# Supplementary Note: Sequence Changes at the Interface Between a Nanobody and the Ribonuclease VapC

The target was the ribonuclease VapC from an unclassified member of the Betaproteobacteria, and the chain used may be only one domain of it. VapC proteins are typically the toxin half of a bacterial toxin–antitoxin pair.

Target sequence: MLVDTGPLVALFHARDRHHEAAKAILQSNPAALVSTWPVITEACHFLGQAGKRALLAFIRRGGLRLEGLTVDDVPQIDELLVRYEKMDFADATLVLAAEKTGISEIFTVDRRDFETHRTRSGRRFRLLLA

The site combined helical and loop surface. Leu11, Phe12, Leu26, Ala54, Ala57 and Phe58 made much of it apolar, Lys23 and Arg61 added positive charge, and Pro30, Leu33, Gly62 and Gly63 lay in loops.

The binder was a nanobody of 120 residues, numbered here sequentially along the chain, not by an antibody scheme.

Starting binder sequence: QVQLQESGGGLVQAGGSLRLSCAASGSILRLFPVGWYRQAPGKEREQVAGIDLVDDTTYADSVKGRFTISRDNDTVYLQMNSLKPEDTAVYYCAAALPFGTLSEEDFDYWGQGTQVTVSS

In silico complex, binder last:
Amino acid sequence: MLVDTGPLVALFHARDRHHEAAKAILQSNPAALVSTWPVITEACHFLGQAGKRALLAFIRRGGLRLEGLTVDDVPQIDELLVRYEKMDFADATLVLAAEKTGISEIFTVDRRDFETHRTRSGRRFRLLLA
Amino acid sequence: QVQLQESGGGLVQAGGSLRLSCAASGSILRLFPVGWYRQAPGKEREQVAGIDLVDDTTYADSVKGRFTISRDNDTVYLQMNSLKPEDTAVYYCAAALPFGTLSEEDFDYWGQGTQVTVSS
């Protein structure tokens, strides 16, 4: 499943309001975790140094796979930002990662962020909500 | 379901050594914080040692300098040296979901335990 900023912050910050809900989603969904570097950057903005180190160690140990970006991806990211006026860059990279991987499940804490988004082929996302 | 399994327990004379191992299905011990706990009859369960995702370790004061926790990919070890009769207990390994504390309430997976008996 693709993983948004909210669940990453919730998992790596024990006092986050979504911490227990995010843990429950991981325990009930054994699927491989996938995200993007822009999402990691956002998550690190909200984490203290211990949380950042734990998140990076989790990535290094293979707990979260990161889908890469190249300059060749910029036209599709621009198309998403035009199509969705309020979409931020990290969300655009997750929609792109969904397109590249064929993954349609998104782990998030806010239904509104991905409820209306579609792939280039018109495919909907299945939301796992913490 | 994740299952943790301890091994390496047994009977040993005071001053001796044992090495406990913890194994699990999947990648749990590679991806999560791990702790060793012990419980003697009629006593509360206590943390003996812990290792987090960045390999920082913690130890109970009663075992510092004698016990060493380590991790090798999907296996966690507790090397117990200079054993004393008061180290006699059931030893449990436990794993927590991925975040930076080693508090007992955060451990979601527990092994069945392995008996360690230290004779005088």
């Amino acid at each position: 499943m693709l993983v948004d900023t909210g669940p990453l912050v919730a998992l790596f910050h024990a006092r986050d309001r979504h911490h227990e809900a995010a843990k429950a989603i991981l325990q009930s969904n054994p699927a491989a975790l996938v995200s993007t570097w822009p999402v990691i950057t956002e998550a690190c903005h909200f984490l203290g140094q211990a949380g950042k180190r734990a998140l990076l160690a989790f990535i290094r140990r293979g707990g979260l796979r990161l889908e890469g970006l190249t300059v060749d991806d910029v036209p599709q990211i621009d198309e998403l930002l035009v199509r969705y006026e309020k979409m931020d860059f990290a969300d655009a990279t997750l929609v792109l990662a969904a397109e590249k991987t064929g993954i349609s499940e998104i782990f998030t804490v806010d239904r509104r962020d991905f409820e209306t988004h579609r792939t280039r082929s018109g495919r909907r996302f299945r939301l796992l909500l913490a | 379901q994740v299952q943790l399994q301890e091994s390496g327990g047994g009977l040993v004379q005071a001053g001796g050594s044992l090495r406990l191992s913890c194994a699990a299905s999947g990648s749990i011990l590679r991806l999560f914080p791990v702790g060793w706990y012990r419980q003697a009859p009629g006593k509360e369960r206590e943390q003996v040692a812990g290792i987090d995702l960045v390999d920082d370790t913690t130890y109970a004061d009663s075992v510092k300098g004698r016990f060493t926790i380590s991790r090798d990919n999907d296996t966690v070890y507790l090397q117990m040296n200079s054993l004393k009769p008061e180290d006699t207990a059931v030893y449990y390994c436990a794993a927590a979901l991925p975040f930076g504390t080693l508090s007992e309430e955060d451990f979601d997976y527990w092994g069945q335990g392995t008996q360690v008996t230290v004779s005088s």

In the starting model, the binder's Leu31 (CDR1) and Leu53 (CDR2) rested against target Phe58, and its Asp55 formed a salt bridge with target Arg61. In CDR3, Leu97 covered target Lys23 and Gln27, Phe99 met target Phe12, and Asp108 paired with Lys23.

Every structure and every verdict below was computed, reflecting how good an interface was predicted to be, and no experiment stands behind any of them. Each mutant was compared with the baseline, the best design up to that point.

## CDR1 and the Arg61 surface, with nearby CDR3 positions

The first mutant carried one CDR3 change, glutamate 105 to aspartate. The modelled interaction was about as strong as before, and the baseline was kept. Neither side chain had a steady contact with the target. The change preserved the negative charge and shortened the side chain slightly, which probably mattered little at a position without a partner.

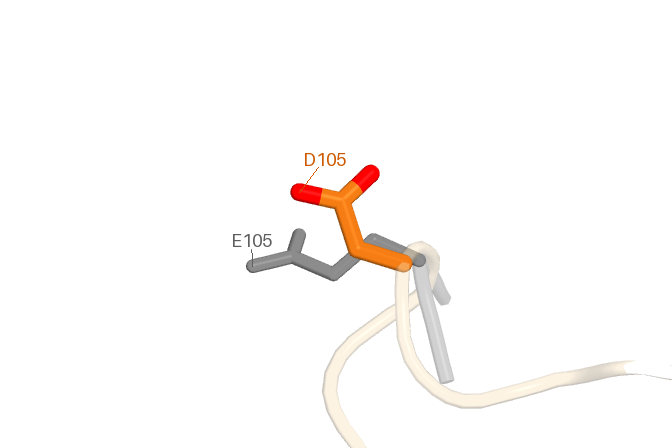
Close-up of glutamate 105 to aspartate, with the old side chain in gray and the new one in orange; target residues are blue in these views, but none was close enough to be drawn here. Only one of the repeated predictions is pictured each time, with dashes for its possible hydrogen bonds; a bond that most other predictions lack is treated as absent in the text.

The next mutant combined leucine 31 to glutamate in CDR1 with threonine 101 to tryptophan in CDR3. Its modelled interaction was much weaker, so the baseline stood. Leu31 had rested against target Phe58, Arg61 and Gly63, while Thr101 had touched nothing steadily. The mutant could not be placed reliably on the target, so there were no new contacts to interpret, and the two changes could not be separated.

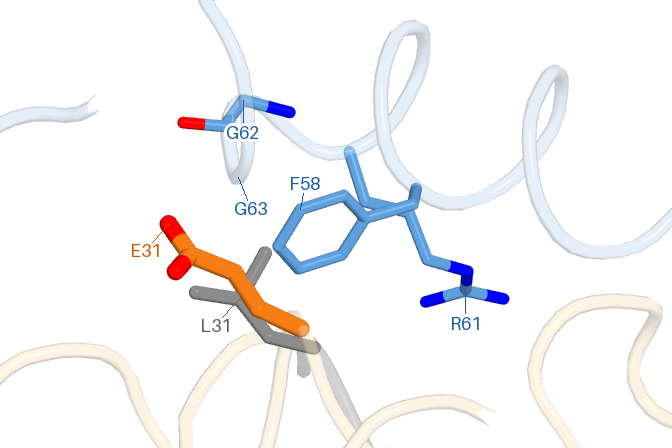
Close-up of leucine 31 to glutamate, with target Phe58, Arg61, Gly62 and Gly63 drawn.

Valine 54 to leucine, in CDR2, was then paired with leucine 97 to serine, in CDR3. This weakened the modelled interaction, and the baseline did not change. Residue 54 lay against target Arg53 before and after. At position 97, leucine had covered target Lys23 and Gln27, whereas serine only grazed them. The loss of apolar surface there may have contributed, although the valine change came with it.

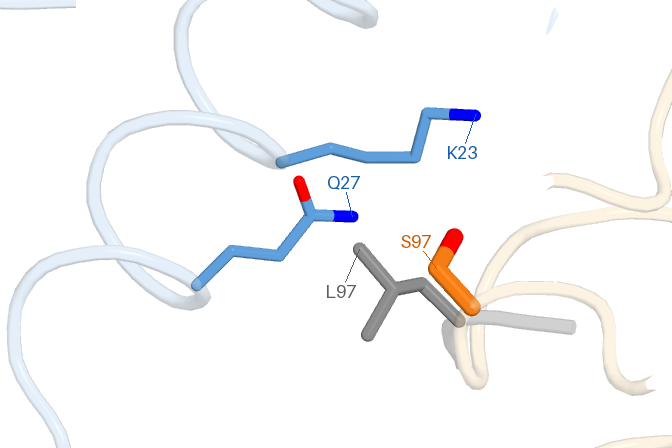
Close-up of leucine 97 to serine, with target Lys23 and Gln27 drawn.

Two neighbouring CDR1 changes came next, leucine 31 to glutamate and phenylalanine 32 to tyrosine. The modelled interaction became much weaker, and the baseline was retained. Glu31 still lay against target Arg61 and Gly63 but no longer against Phe58. Tyr32 touched Phe58 only lightly, just as Phe32 had. A negative side chain beside Arg61 might have been expected to suit the site, yet no salt bridge was modelled, and the contacts did not account for so large a drop.

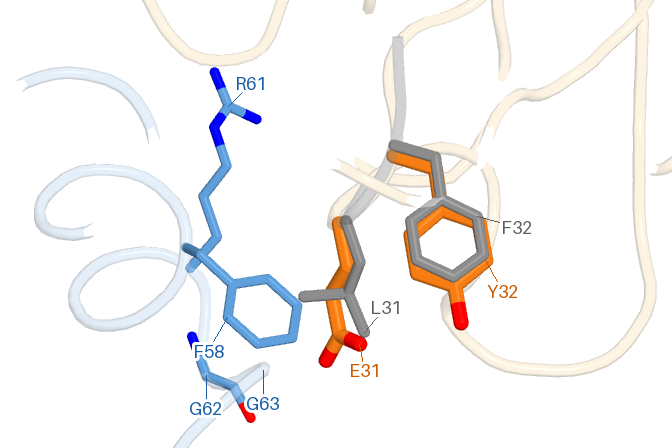
Close-up of leucine 31 to glutamate and phenylalanine 32 to tyrosine, with target Phe58, Arg61, Gly62 and Gly63 drawn.

Leucine 31 to glutamate was also made alone. Again the modelled interaction was much weaker, and the baseline remained. This showed that glutamate 31 was enough to cause a large loss in this version of the binder, with or without tyrosine 32. The contacts gave no explanation: Glu31 reached target Phe58, Arg61, Gly62 and Gly63, and the binder's Phe32 moved against Phe58 as well.

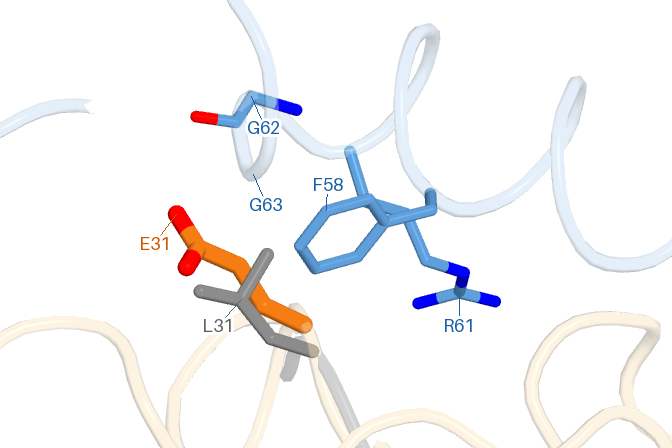
Close-up of leucine 31 to glutamate alone, with target Phe58, Arg61, Gly62 and Gly63 drawn.

## The end of CDR3 and the Lys23–Gln27 surface

The following mutant changed phenylalanine 107 to leucine and aspartate 108 to leucine, side by side in CDR3. The modelled interaction became stronger, and this mutant became the baseline. Asp108 had formed a salt bridge with target Lys23. Leu108 gave that up, but lay against Lys23 and Gln27, and its backbone hydrogen-bonded to Gln27. Residue 107 had no steady contact in either form. Apolar cover at position 108 may have been worth more than the charge pair, though the two changes were not tested apart.

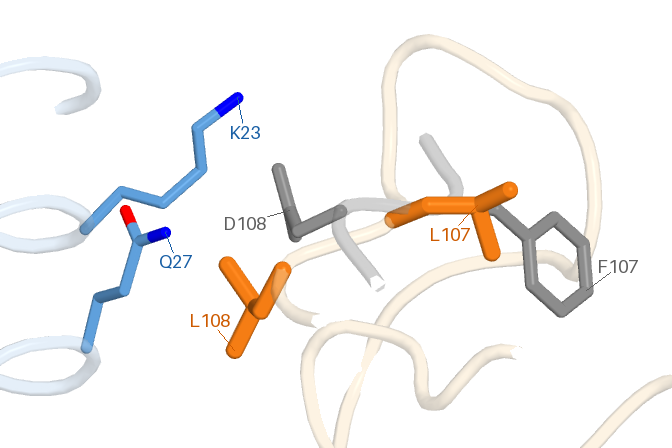
Close-up of phenylalanine 107 to leucine and aspartate 108 to leucine, with target Lys23 and Gln27 drawn.

Leucine 97 to serine was then tried with tyrosine 109 to tryptophan. The modelled interaction was about equal to the baseline's, which was kept. Ser97 lost the contact that leucine had made with target Lys23. Trp109 kept tyrosine's side-chain hydrogen bond to the backbone of Gln27 and its packing there, and also reached Pro30. A loss at one position may have offset a gain at the other, but this mutant alone could not show it.

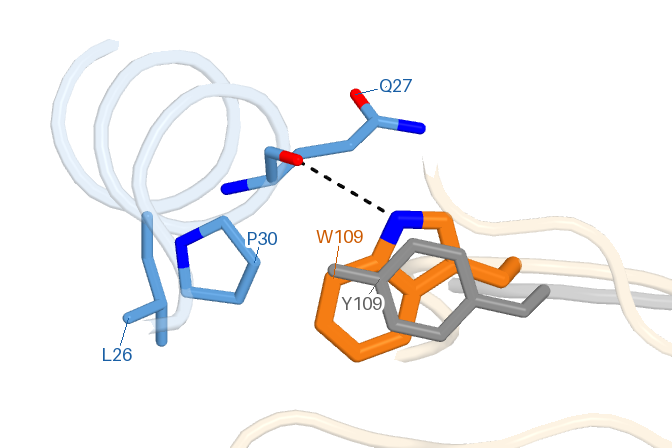
Close-up of tyrosine 109 to tryptophan, with target Leu26, Gln27 and Pro30 drawn.

Another mutant joined leucine 31 to isoleucine in CDR1 with leucine 53 to methionine in CDR2. It had a much weaker modelled interaction, leaving the baseline in place. Beforehand, Leu31 had lain against target Ala31, Arg61, Gly62 and Gly63. Leu53 had covered Ala57 and Phe58, with its backbone hydrogen-bonded to Arg61. No dependable placement came out for the mutant, so the cause could not be read from contacts or assigned to either change.

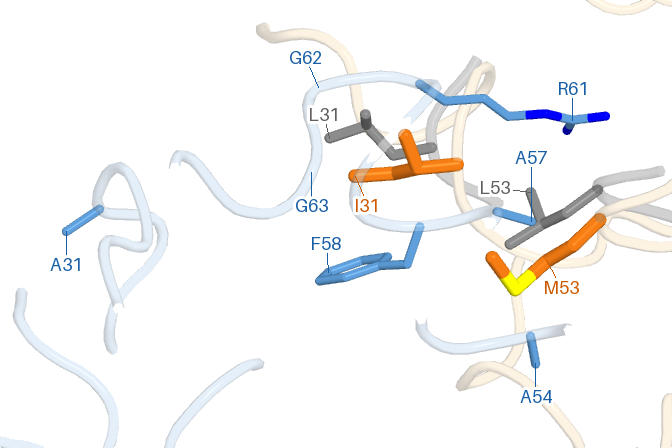
Close-up of leucine 31 to isoleucine and leucine 53 to methionine, with target Ala31, Ala54, Ala57, Phe58, Arg61, Gly62 and Gly63 drawn.

Tyrosine 109 to tryptophan was next made by itself. The modelled interaction grew stronger, and the mutant became the baseline. The side-chain hydrogen bond to the backbone of target Gln27 was absent from this model, but Trp109 still lay against Gln27 and added Pro30. The larger aromatic surface probably suited this patch. The result also suggested that serine 97 had cancelled the benefit in the earlier pair.

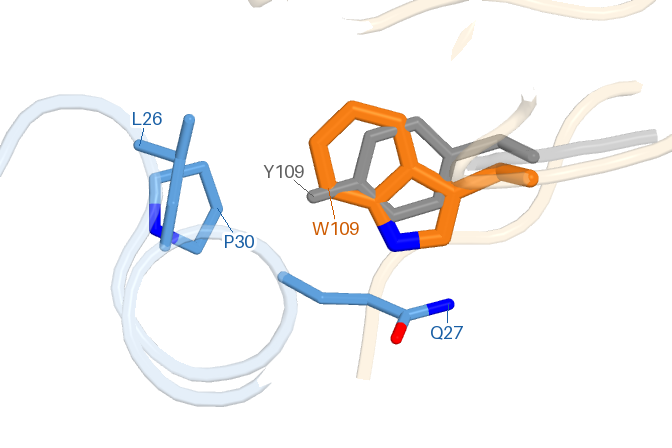
Close-up of tyrosine 109 to tryptophan alone, with target Leu26, Gln27 and Pro30 drawn.

## The Pro98–Phe99 turn and the apolar helices

One mutant changed phenylalanine 99 to glycine and leucine 108 to aspartate, both in CDR3. The modelled interaction weakened, and the baseline held. Phe99 had filled a patch made by target Leu11, Phe12, Ala54, Leu55 and Phe58, which glycine scarcely reached. Asp108 regained a salt bridge with Lys23 but lost the contacts with Gln27. Loss of apolar cover at 108 was a likely contributor, though the glycine change came with it.

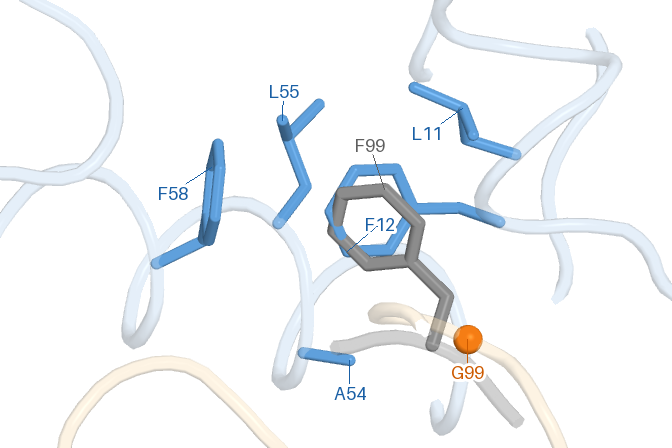
Close-up of phenylalanine 99 to glycine, with target Leu11, Phe12, Ala54, Leu55 and Phe58 drawn.

Proline 98 to valine and phenylalanine 99 to leucine were introduced together. The modelled interaction was much weaker, and the baseline was unchanged. The whole binder shifted on the target. Val98 met Ala54 in place of proline's Leu26 and Phe58, Leu99 only skimmed Arg61, and the backbone hydrogen bond from the binder's Arg30 to Arg61 disappeared. Valine lacks proline's rigid ring, which may have let the loop settle differently, but the two changes were not separated.

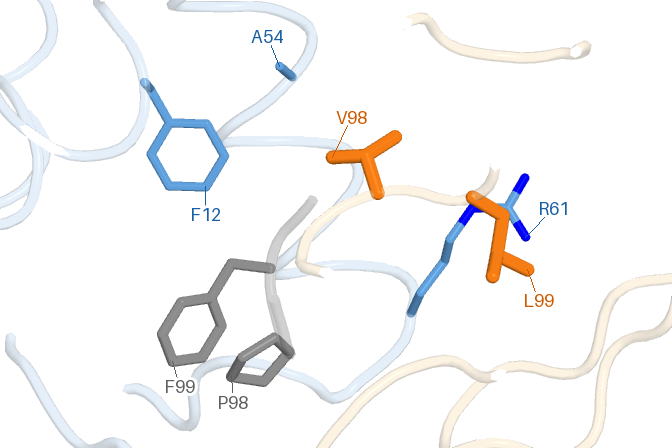
Close-up of proline 98 to valine and phenylalanine 99 to leucine, with the old binder laid onto the new pose and target Phe12, Ala54 and Arg61 drawn.

Phenylalanine 32 to leucine, in CDR1, was combined with valine 54 to tyrosine, in CDR2. This too made the modelled interaction much weaker, and the baseline was kept. Phe32 had lain against target Leu26 and Pro30, and Val54 had lightly touched Arg53 and Ala57. The mutant's position on the target was too uncertain to show what either new side chain did.

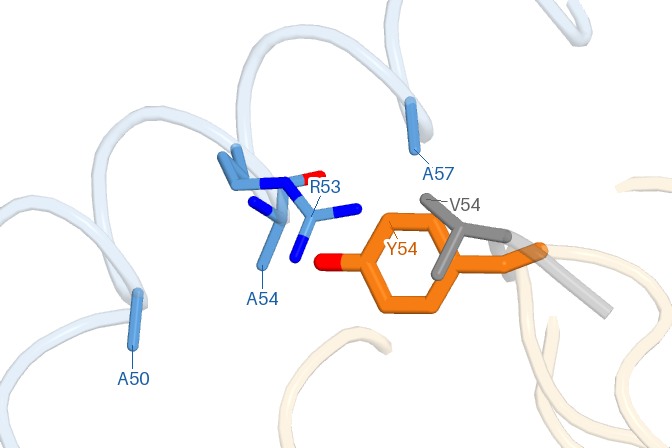
Close-up of valine 54 to tyrosine, with target Ala50, Arg53, Ala54 and Ala57 drawn.

The next mutant carried aspartate 106 to phenylalanine and tryptophan 109 to arginine in CDR3. Its modelled interaction was much weaker, and the baseline stayed. Phe106 gained packing against target His19, but Arg109 kept only a slight contact with Gln27 and lost Pro30. Losing tryptophan's aromatic surface probably hurt, although the change at 106 may have played a part.

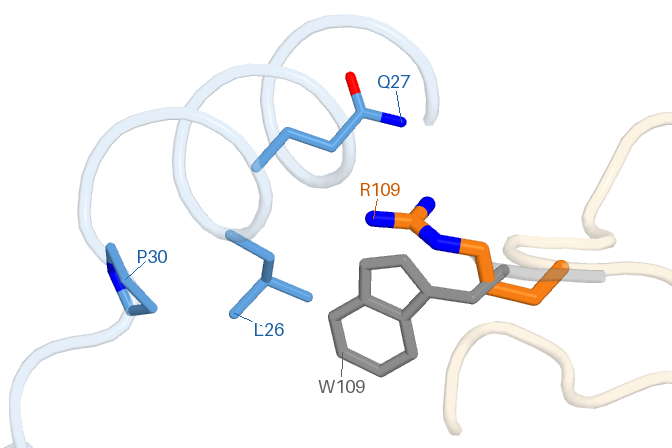
Close-up of tryptophan 109 to arginine, with target Leu26, Gln27 and Pro30 drawn.

## CDR1 and CDR3 in the later baseline

Leucine 31 to glutamate and phenylalanine 32 to tyrosine were made together again, now in a binder carrying Leu107, Leu108 and Trp109. The modelled interaction became stronger, and the mutant became the baseline. Glu31 lay against target Gly62 and Gly63 but no longer against Arg61, while Tyr32 moved from Leu26 and Pro30 to Phe58. The contacts did not explain why the pair now helped. Its effect evidently depended on the rest of the binder.

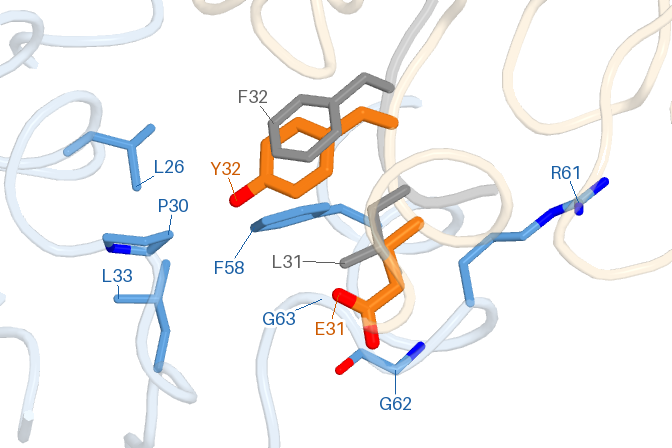
Close-up of leucine 31 to glutamate and phenylalanine 32 to tyrosine in the later baseline, with target Leu26, Pro30, Leu33, Phe58, Arg61, Gly62 and Gly63 drawn.

Phenylalanine 99 to glycine was then paired with threonine 101 to tryptophan. The modelled interaction was essentially unchanged, and so was the baseline. Gly99 made only marginal contact with target Phe12 and Ala54, and Trp101 found no steady partner. The binder's Pro98 did gain packing against Phe12, which may have made up for some of the lost phenylalanine surface.

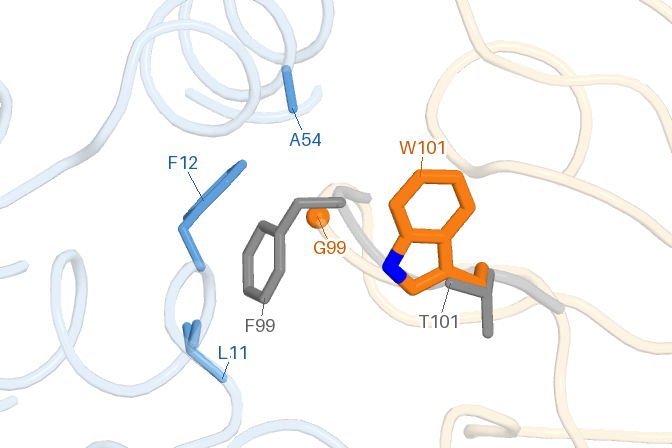
Close-up of phenylalanine 99 to glycine and threonine 101 to tryptophan, with target Leu11, Phe12 and Ala54 drawn.

Proline 98 to arginine and phenylalanine 99 to methionine formed another pair. The modelled interaction was much weaker, and the baseline was retained. Pro98 had lain against target Phe58, while Arg98 only brushed Phe12 and Ala14. Met99 had no steady contact. A charged side chain was probably a poor fit for this apolar surface, but the methionine change could not be excluded as a cause.

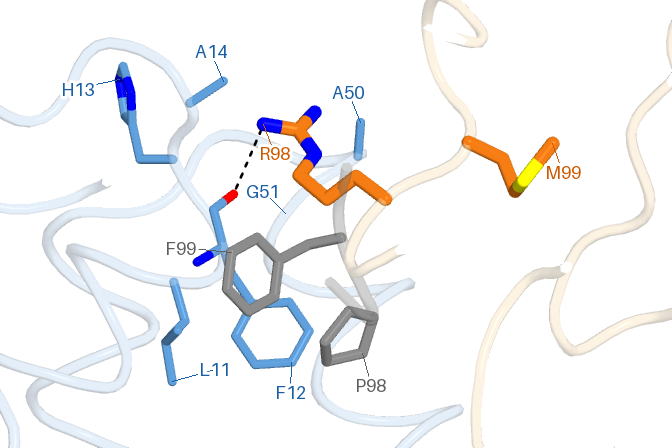
Close-up of proline 98 to arginine and phenylalanine 99 to methionine, with the old binder laid onto the new pose and target Leu11, Phe12, His13, Ala14, Ala50 and Gly51 drawn.

Threonine 101 to tryptophan was finally made alone. The modelled interaction stayed about as strong, and the baseline was not replaced. Neither side chain made steady contact with the target, so the added bulk probably had nothing to act on.

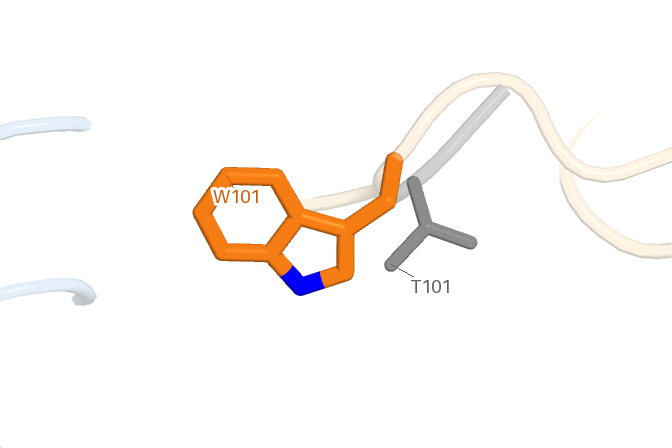
Close-up of threonine 101 to tryptophan, with no target residue close enough to be drawn.

## The best design

The best design overall was the last baseline, carrying Glu31, Tyr32, Leu107, Leu108 and Trp109. Its modelled interaction was far stronger than that of the starting binder.

Final binder sequence: QVQLQESGGGLVQAGGSLRLSCAASGSILREYPVGWYRQAPGKEREQVAGIDLVDDTTYADSVKGRFTISRDNDTVYLQMNSLKPEDTAVYYCAAALPFGTLSEEDLLWWGQGTQVTVSS

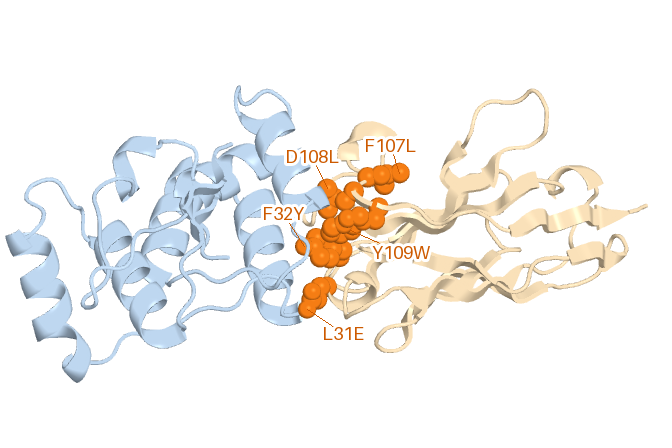
The whole final complex, with the target in pale blue, the binder in pale orange, and the side chains that differ from the start shown as orange spheres.

## What this target wants from a binder

The predictions favored apolar and aromatic cover at the end of CDR3. Tryptophan at 109 had the clearest support, since it helped when made alone, whereas arginine there came with a large loss in a paired mutant. Leucine at 108, against target Lys23 and Gln27, was favored over aspartate despite the lost salt bridge, though neither comparison isolated it. Leucine at 97 also looked better than serine, less certainly.

Proline 98 is best kept: valine and arginine both accompanied large losses, always alongside a change at 99. Phenylalanine 99 fits the patch around target Leu11, Phe12 and Ala54, but its need is less settled, because glycine with tryptophan 101 cost nothing.

CDR1 depended on context. Glutamate 31 was harmful in the starting binder, yet with tyrosine 32 it helped once CDR3 had been rebuilt, so these positions are best judged together. Leucine 53 and aspartate 55 served target Arg61, through a backbone hydrogen bond and a salt bridge respectively. Leucine 53 was changed only once, in a pair, and aspartate 55 never, so keeping them is a cautious choice. Positions 101 and 105 tolerated the single changes tried and offered little to gain.